The target was a MaoC-like domain-containing protein from the Patescibacteria group, with the sequence: MKFEDINVGYETEPVLCSFSEEDIKAFAKLSGDQSPLHLDDGFARTKGYKGRLAHGLLVASKFSYLVGMVIPGKDSLYLSQNLNFHRPILAGEKFKVKGTVVSKSESTKIVEIKMEIFDSEGRVAVEGRALVKII

The starting binder was a nanobody, numbered here sequentially rather than by an antibody scheme: QVQLQESGGGSVQAGGSLRLSCVASGSNIRLVGVDWYRQAPGKQRELVAGIMGERYTAYGDFVKGRFTISRDNAKNTVYLQMDSLKPEDTAVYYCAAIIAEGDRPSKEYWGHGTQVTVSS

In silico complex, binder last:
């Protein structure tokens, strides 16, 4: 999208996502985070969860999809992202990712995007705000 | 009510310095970004400098390193340090701020302007 076509208040269509056990294993290998909370269902159950959890940052990686593919897309540079993790996402759990444009700066060509992930029960699991430059 | 106040304008001789301030006030506000514009009589308004977030800045081409934009988050204030001033910098300087109130989408607010006069 061109900078001038991005409007404050625009909301992306929510995107349905999930991560398999294989996806989580691949991220564990790539990131080096081999915590049994993410790799061992038995261990996760001892901590009160129904099974292993996707890494919080793996779940949040769908915000990179929003920036790179949806808003603003290919002509963008991801500058910053804050994150709050409210609830876990289980292996195989369906979740939704949504972005909302909350401000834009004409001088810097930067947009601020509020980003949210909703778990399978519709509750906010991850949220944060990004600054993205249109290049 | 969100309010935006410029200050720091005045008269100075060429080669001098001024520091403009743009202060945002209100209940439960966050200063997202600030742009400084200027307008001389008979000319179009032009961008001087902008800051988005804590550190993402832009400057108008005419600035050529003479001005520096910065912010103090504790005071919801953005500064424009203007050094090596020239007579052609004479204008009314305006701040335009992007301000969020609580969880609402942010809005743009404009100050009333502050006069900068640079004499030779």
């Amino acid at each position: 999208m061109k900078f001038e076509d991005i409007n404050v208040g625009y909301e992306t269509e929510p995107v349905l996502c999930s991560f398999s056990e294989e996806d989580i294993k691949a991220f564990a290998k790539l990131s080096g985070d081999q915590s049994p909370l993410h790799l061992d269902d038995g261990f996760a159950r001892t901590k009160g969860y129904k099974g292993r959890l996707a890494h919080g940052l793996l779940v949040a990686s769908k915000f990179s999809y929003l920036v790179g593919m949806v808003i603003p897309g290919k002509d963008s540079l991801y500058l910053s992202q804050n994150l709050n993790f409210h609830r876990p996402i289980l292996a195989g759990e369906k979740f939704k990712v949504k972005g909302t444009v909350v401000s834009k700066s004409e001088s810097t060509k930067i947009v601020e995007i509020k980003m949210e992930i909703f778990d399978s029960e519709g509750r906010v699991a991850v949220e944060g705000r990004a600054l993205v430059k249109i290049i | 009510q969100v309010q935006l106040q410029e200050s720091g304008g005045g008269s100075v001789q060429a080669g001098g310095s001024l520091r403009l301030s743009c202060v945002a006030s209100g209940s439960n506000i966050r200063l997202v970004g600030v742009d400084w514009y200027r307008q001389a009589p008979g000319k179009q308004r032009e961008l001087v400098a902008g800051i988005m977030g804590e550190r993402y800045t832009a400057y108008g081409d005419f600035v050529k390193g003479r001005f520096t934009i910065s912010r103090d988050n504790a005071k919801n204030t953005v500064y424009l340090q203007m050094d090596s001033l020239k007579p052609e910098d004479t204008a009314v300087y305006y701040c335009a701020a992007i301000i969020a109130e609580g969880d609402r989408p942010s809005k743009e607010y404009w100050g009333h302007g502050t006069q900068v006069t640079v004499s030779s």

The site comprised target strand residues, including L79, T100 to S105, I110, E112, R129 and L131, and the loop residues V8, G9, S107 and T108. The binder's CDR1 formed a salt bridge with target E112 through R30, its CDR2 lay against the hydrophobic side chains of target L79, I110 and L131, and its CDR3 paired with the backbone of target V102. All structures were modelled, and every effect on binding is a prediction rather than a measurement. Each variant was built on, and compared with, the best design up to that point, termed the template.

The first variant changed D to A at position 35 and S to T at position 106. Binder D35 had hydrogen-bonded to target S107, and binder S106 to the backbone of target V102. The predicted effect was neutral, and the template was retained. The alanine hardly reached target S107, whereas the threonine kept the backbone bonds and also packed against target S103. Either both mutations mattered little or their effects cancelled.

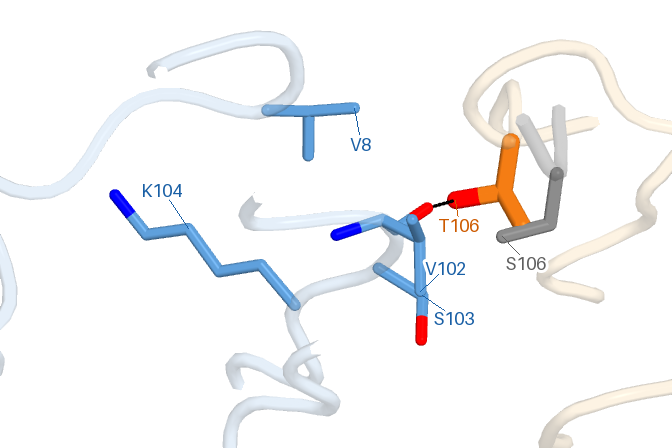
S to T at binder position 106 near target V8, V102, S103 and K104, with the old side chain gray, the new one orange and target residues blue. Dashes in these pictures mark polar contacts in a single prediction; only those that persist from model to model count as bonds in the text.

Binder D35, the partner of target S107, was next mutated alone, from D to F. A large predicted loss followed, and the complex could not be modelled with confidence. Since alanine had been tolerated in the previous pair, the likely cause was an aromatic ring crowding the target loop, more than the missing hydrogen bond.

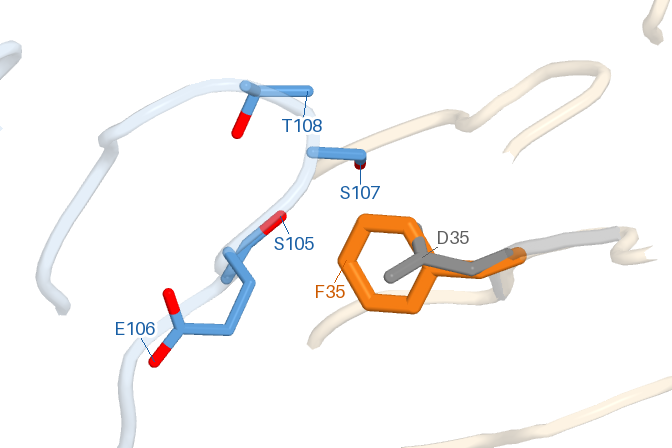
D to F at binder position 35, overlaid on the template's pose, with target S105, E106, S107 and T108.

A to N at position 58 was combined with S to I at position 106. The alanine had rested on target S107 and T108, and the serine had bonded to target V102. This variant underperformed severely in silico and had no reliable bound arrangement. Both side chains grew at close contacts, so either could have disturbed the fit.

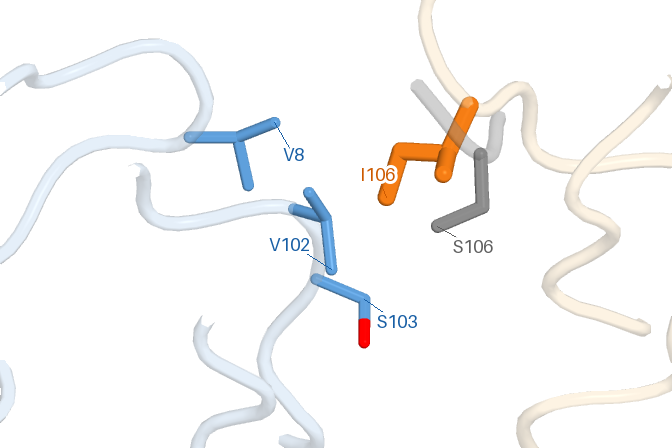
S to I at binder position 106, with target V8, V102 and S103.

In CDR3, P to L at position 105 accompanied E to K at position 108. The proline had only grazed target V102, and the glutamate had no persistent contact. The pair was expected to enhance affinity and became the template. The leucine packed against target V8, G9 and V102, while the lysine just reached target E106. Binder D35 gained hydrogen bonds to target S105 and the backbone of target E106, and binder M52 gained contact with target S103. The leucine plausibly covered a nonpolar patch, and the charge reversal may have suited the nearby glutamate, but this variant did not separate the two.

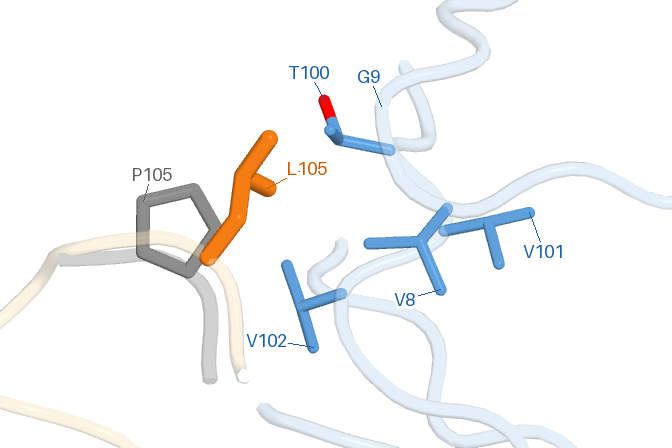
P to L at binder position 105, with target V8, G9, T100, V101 and V102.

A mutation of L to W at position 105 replaced the side chain lying on target V8, G9 and V102. The result was inferior by the score. Tryptophan still met target G9 and V102 but not V8. Binder S106 lost a hydrogen bond to target S103 that was present in the template, although the backbone of binder G50 gained one to target S107. The broad, rigid ring probably fitted the patch less well than leucine.

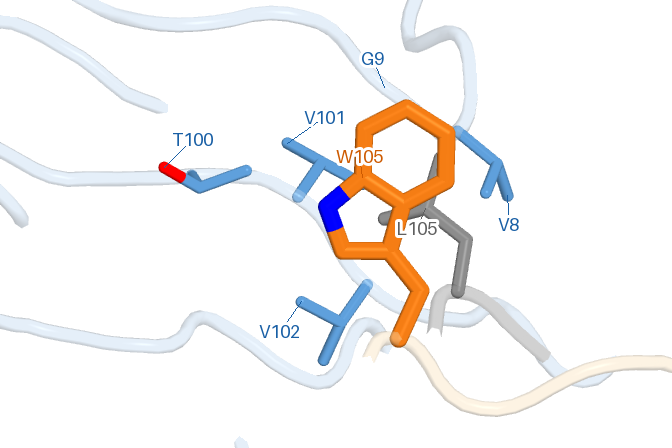
L to W at binder position 105, with target V8, G9, T100, V101 and V102.

Y to L at position 56 was paired with D to W at position 103. The tyrosine had packed against target L79, I110 and L131 and hydrogen-bonded to the backbone of L79, while the aspartate had lain at the edge of target R129. The predicted effect was strongly negative, and the binder's placement became uncertain. Loss of the tyrosine's bond, or the exchange of an acid for a bulky ring near the arginine, could have contributed.

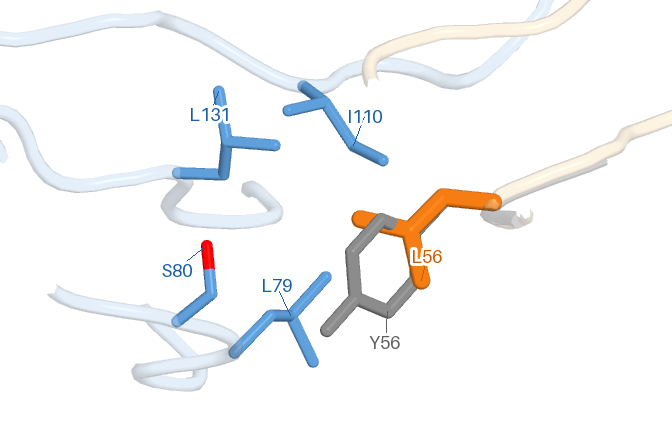
Y to L at binder position 56, with target L79, S80, I110 and L131.

The same tyrosine, with its packing and its bond to target L79, was then changed alone, from Y to M at position 56. This was expected to reduce affinity. Methionine touched the same hydrophobic residues but could not form the backbone bond. Binder D35 also lost its bonds to target S105 and E106, and binder S106 its bond to target S103. Nonpolar contact alone apparently did not replace a ring anchored by its hydroxyl.

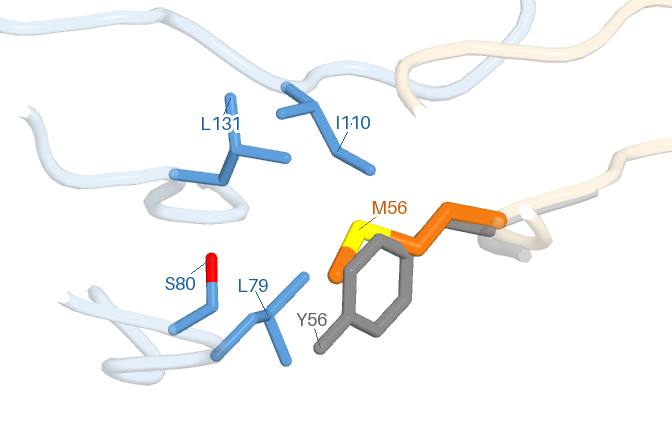
Y to M at binder position 56, with target L79, S80, I110 and L131.

Another variant carried G to R at position 50 and L to E at position 105. The glycine had brushed target S107 and T108, and the leucine had covered target V8, G9 and V102. It was far inferior by the score, with no dependable model of the complex. Arginine may have lacked room beside the target loop, and glutamate would be costly to bury against valines.

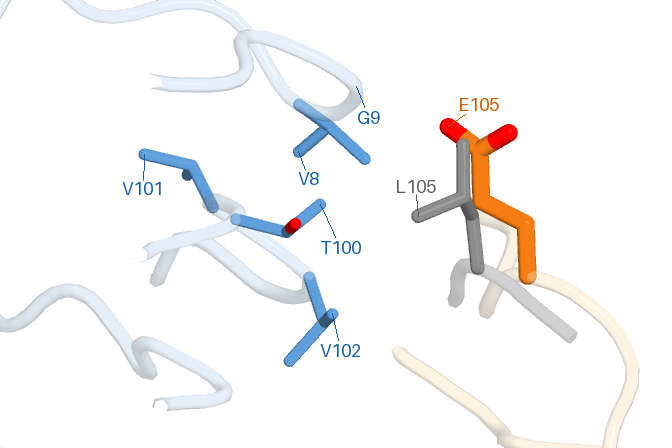
L to E at binder position 105, overlaid on the template's pose, with target V8, G9, T100, V101 and V102.

I to H at position 51 altered a residue only marginally in contact with target S107 and T108. The outcome was a predicted loss. Histidine retained a faint contact with target S107, but binder D35 lost its bonds to target S105 and E106, and binder M52 left target S103. The effect may have been indirect, since this isoleucine typically points into a nanobody's core and supports CDR2.

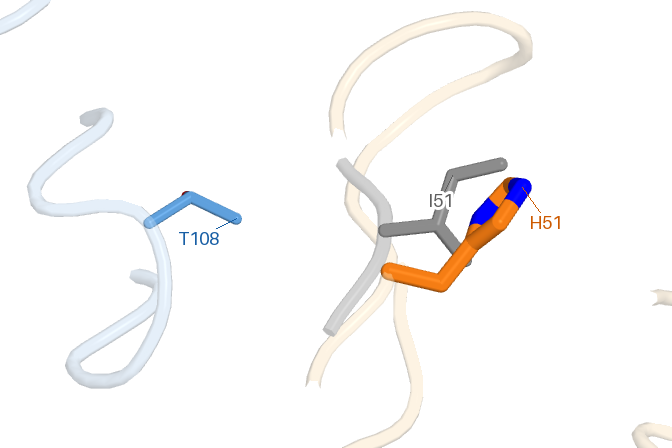
I to H at binder position 51, with target T108.

Also in CDR2, G to P at position 53 was joined by Y to W at position 56. The glycine had skimmed target L131, and the tyrosine had bonded to target L79 and packed on the hydrophobic patch. The pair was expected to reduce affinity sharply, and no convincing complex emerged. Proline may have distorted the loop, and tryptophan could not place a hydrogen-bond donor where the hydroxyl had been.

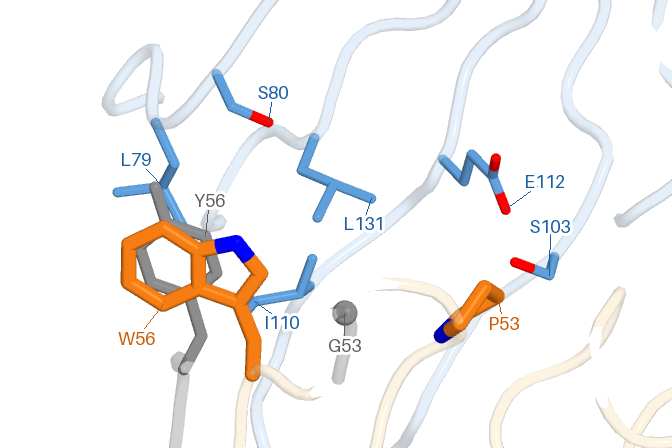
Y to W at binder position 56 and G to P at position 53, with target L79, S80, S103, I110, E112 and L131.

E to R at position 101 was tested with L to P at position 105. The glutamate had made no lasting contact, whereas the leucine had packed on target V8, G9 and V102. The variant underperformed in silico. The arginine found no stable partner, the restored proline scarcely touched target V8 and V102, and binder S106 lost its bond to target S103. This was consistent with leucine contributing to the earlier gain, although the arginine's effect was not isolated.

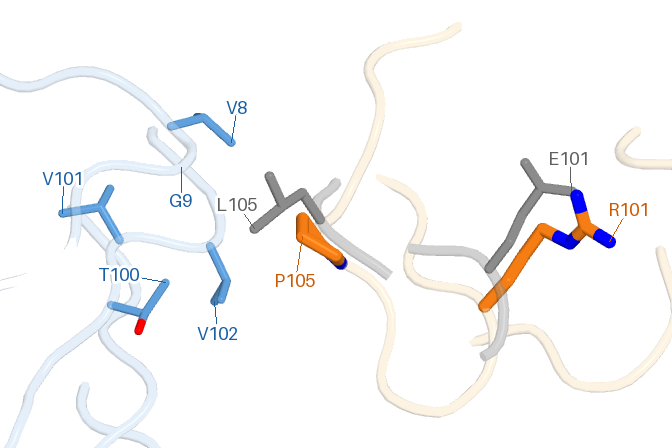
L to P at binder position 105 and E to R at position 101, with target V8, G9, T100, V101 and V102.

Binder M52, which spanned target S103, S105, T108 and I110, underwent a single mutation from M to N. The predicted loss was large, and the model no longer positioned the binder reliably. A short polar amide probably could not fill the space occupied by the long, flexible, nonpolar methionine.

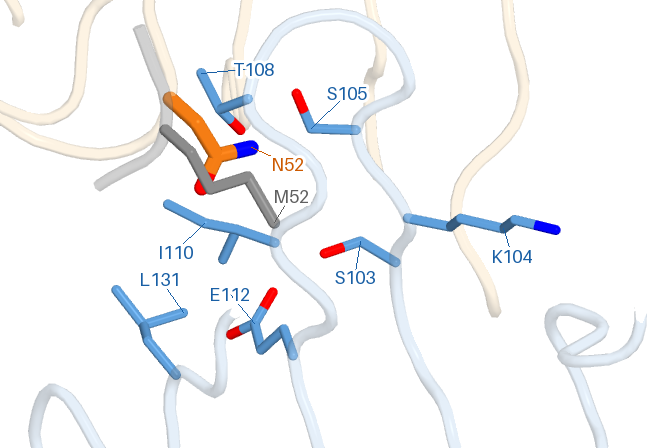
M to N at binder position 52, with target S103, K104, S105, T108, I110, E112 and L131.

I to L at position 98 came together with R to G at position 104. The isoleucine had packed against target S105, and the arginine had no regular partner. This variant outperformed the template in silico and replaced it. Leucine kept the same contact and glycine made none, while binder D35 lost its bonds to target S105 and E106 and binder M52 lost contact with target S103. The contacts therefore did not explain the gain, though they showed that those interactions were dispensable here. Glycine may have eased the CDR3 conformation, but neither mutation was tested alone.

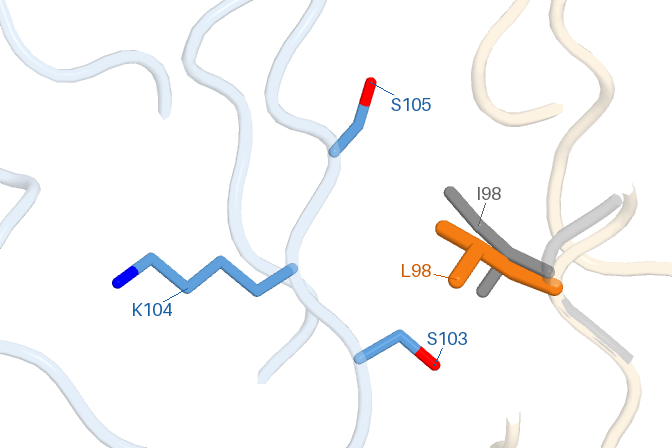
I to L at binder position 98, with target S103, K104 and S105.

On this template, Y to L at position 56 was examined by itself, replacing the ring that bonded to target L79 and packed on L79, I110 and L131. The predicted effect was negative. Leucine kept those packing partners but, like methionine, lacked the hydrogen bond, which again suggested a role for the hydroxyl.

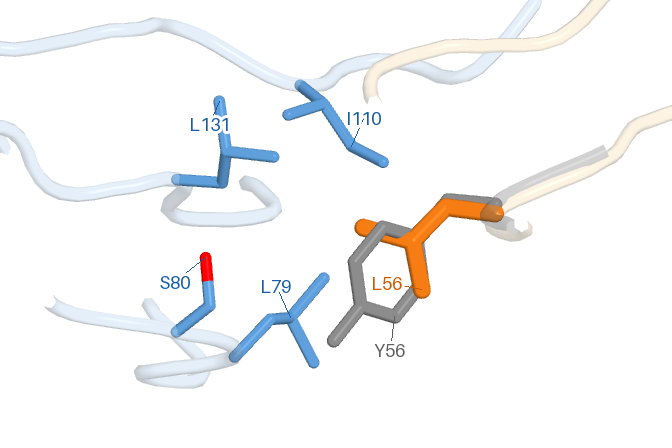
Y to L at binder position 56, with target L79, S80, I110 and L131.

G to A at position 50 added a methyl group where the binder lightly touched target S107 and T108. It gave a predicted gain and was carried forward as the template. The alanine's contacts remained slight, and binder A58 ceased to pack on target T108, so no new interaction accounted for the result. Alanine may have steadied the strand leading into CDR2 while remaining small enough for the target loop.

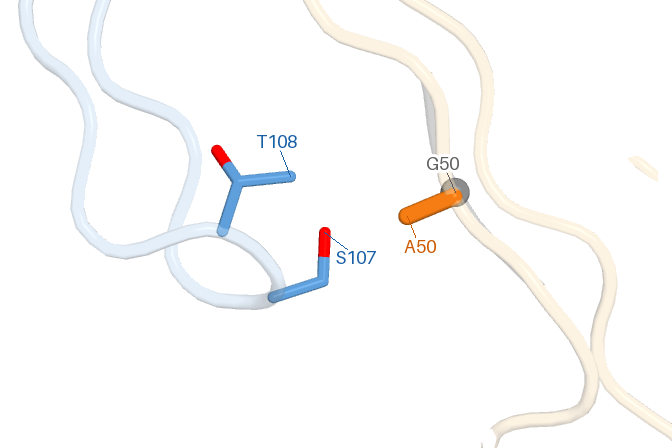
G to A at binder position 50, with target S107 and T108.

With that alanine in place, Y to L at position 56 was repeated, the tyrosine having kept its bond to target L79 and its hydrophobic contacts. The variant was inferior by the score. Leucine again packed on target L79, I110 and L131 without the bond, and binder M52 lost contact with target T108. The preference for tyrosine thus persisted across templates.

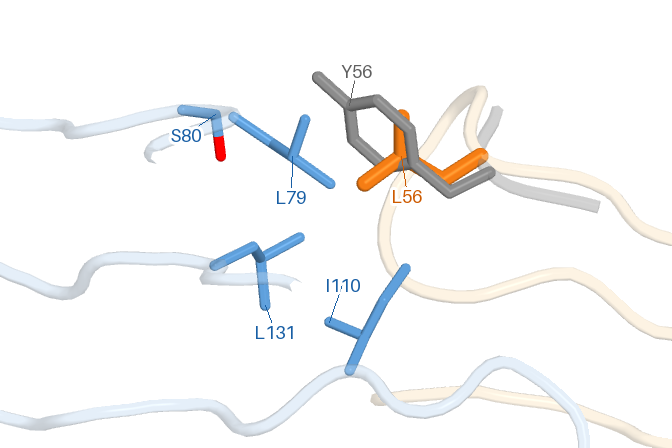
Y to L at binder position 56 in the alanine-containing template, with target L79, S80, I110 and L131.

The best design overall carried G to A at position 50, I to L at 98, R to G at 104, P to L at 105 and E to K at 108. It far outperformed the starting nanobody in silico, and its interface was modelled with confidence. Its sequence was: QVQLQESGGGSVQAGGSLRLSCVASGSNIRLVGVDWYRQAPGKQRELVAAIMGERYTAYGDFVKGRFTISRDNAKNTVYLQMDSLKPEDTAVYYCAALIAEGDGLSKKYWGHGTQVTVSS

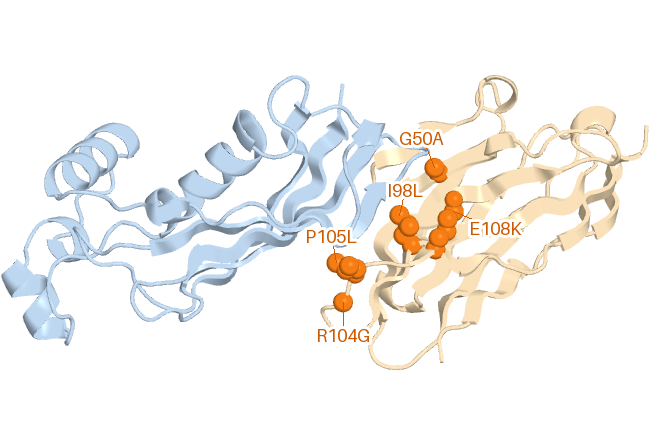
The whole final complex, with the target pale blue, the binder pale orange and side chains that differ from the start as orange spheres.

For this target, the predictions favored a binder with tyrosine at position 56, covering target L79, I110 and L131 while bonding to the L79 backbone, and a long nonpolar methionine at 52, against target S105, T108 and I110. Leucine at binder position 105 best suited target V8, G9 and V102, next to a small hydroxyl-bearing residue at 106 that paired with the V102 backbone. The target loop at S107 and T108 appeared to need small side chains at binder positions 35, 50 and 58, with alanine preferred to glycine at 50. Binder L98 met target S105, and the salt bridge from binder R30 to target E112 remained, although its value was never tested. The models argued against bulk beside the target loop, polar replacements at binder positions 51 and 52, and any of the tested substitutes for binder Y56 or L105.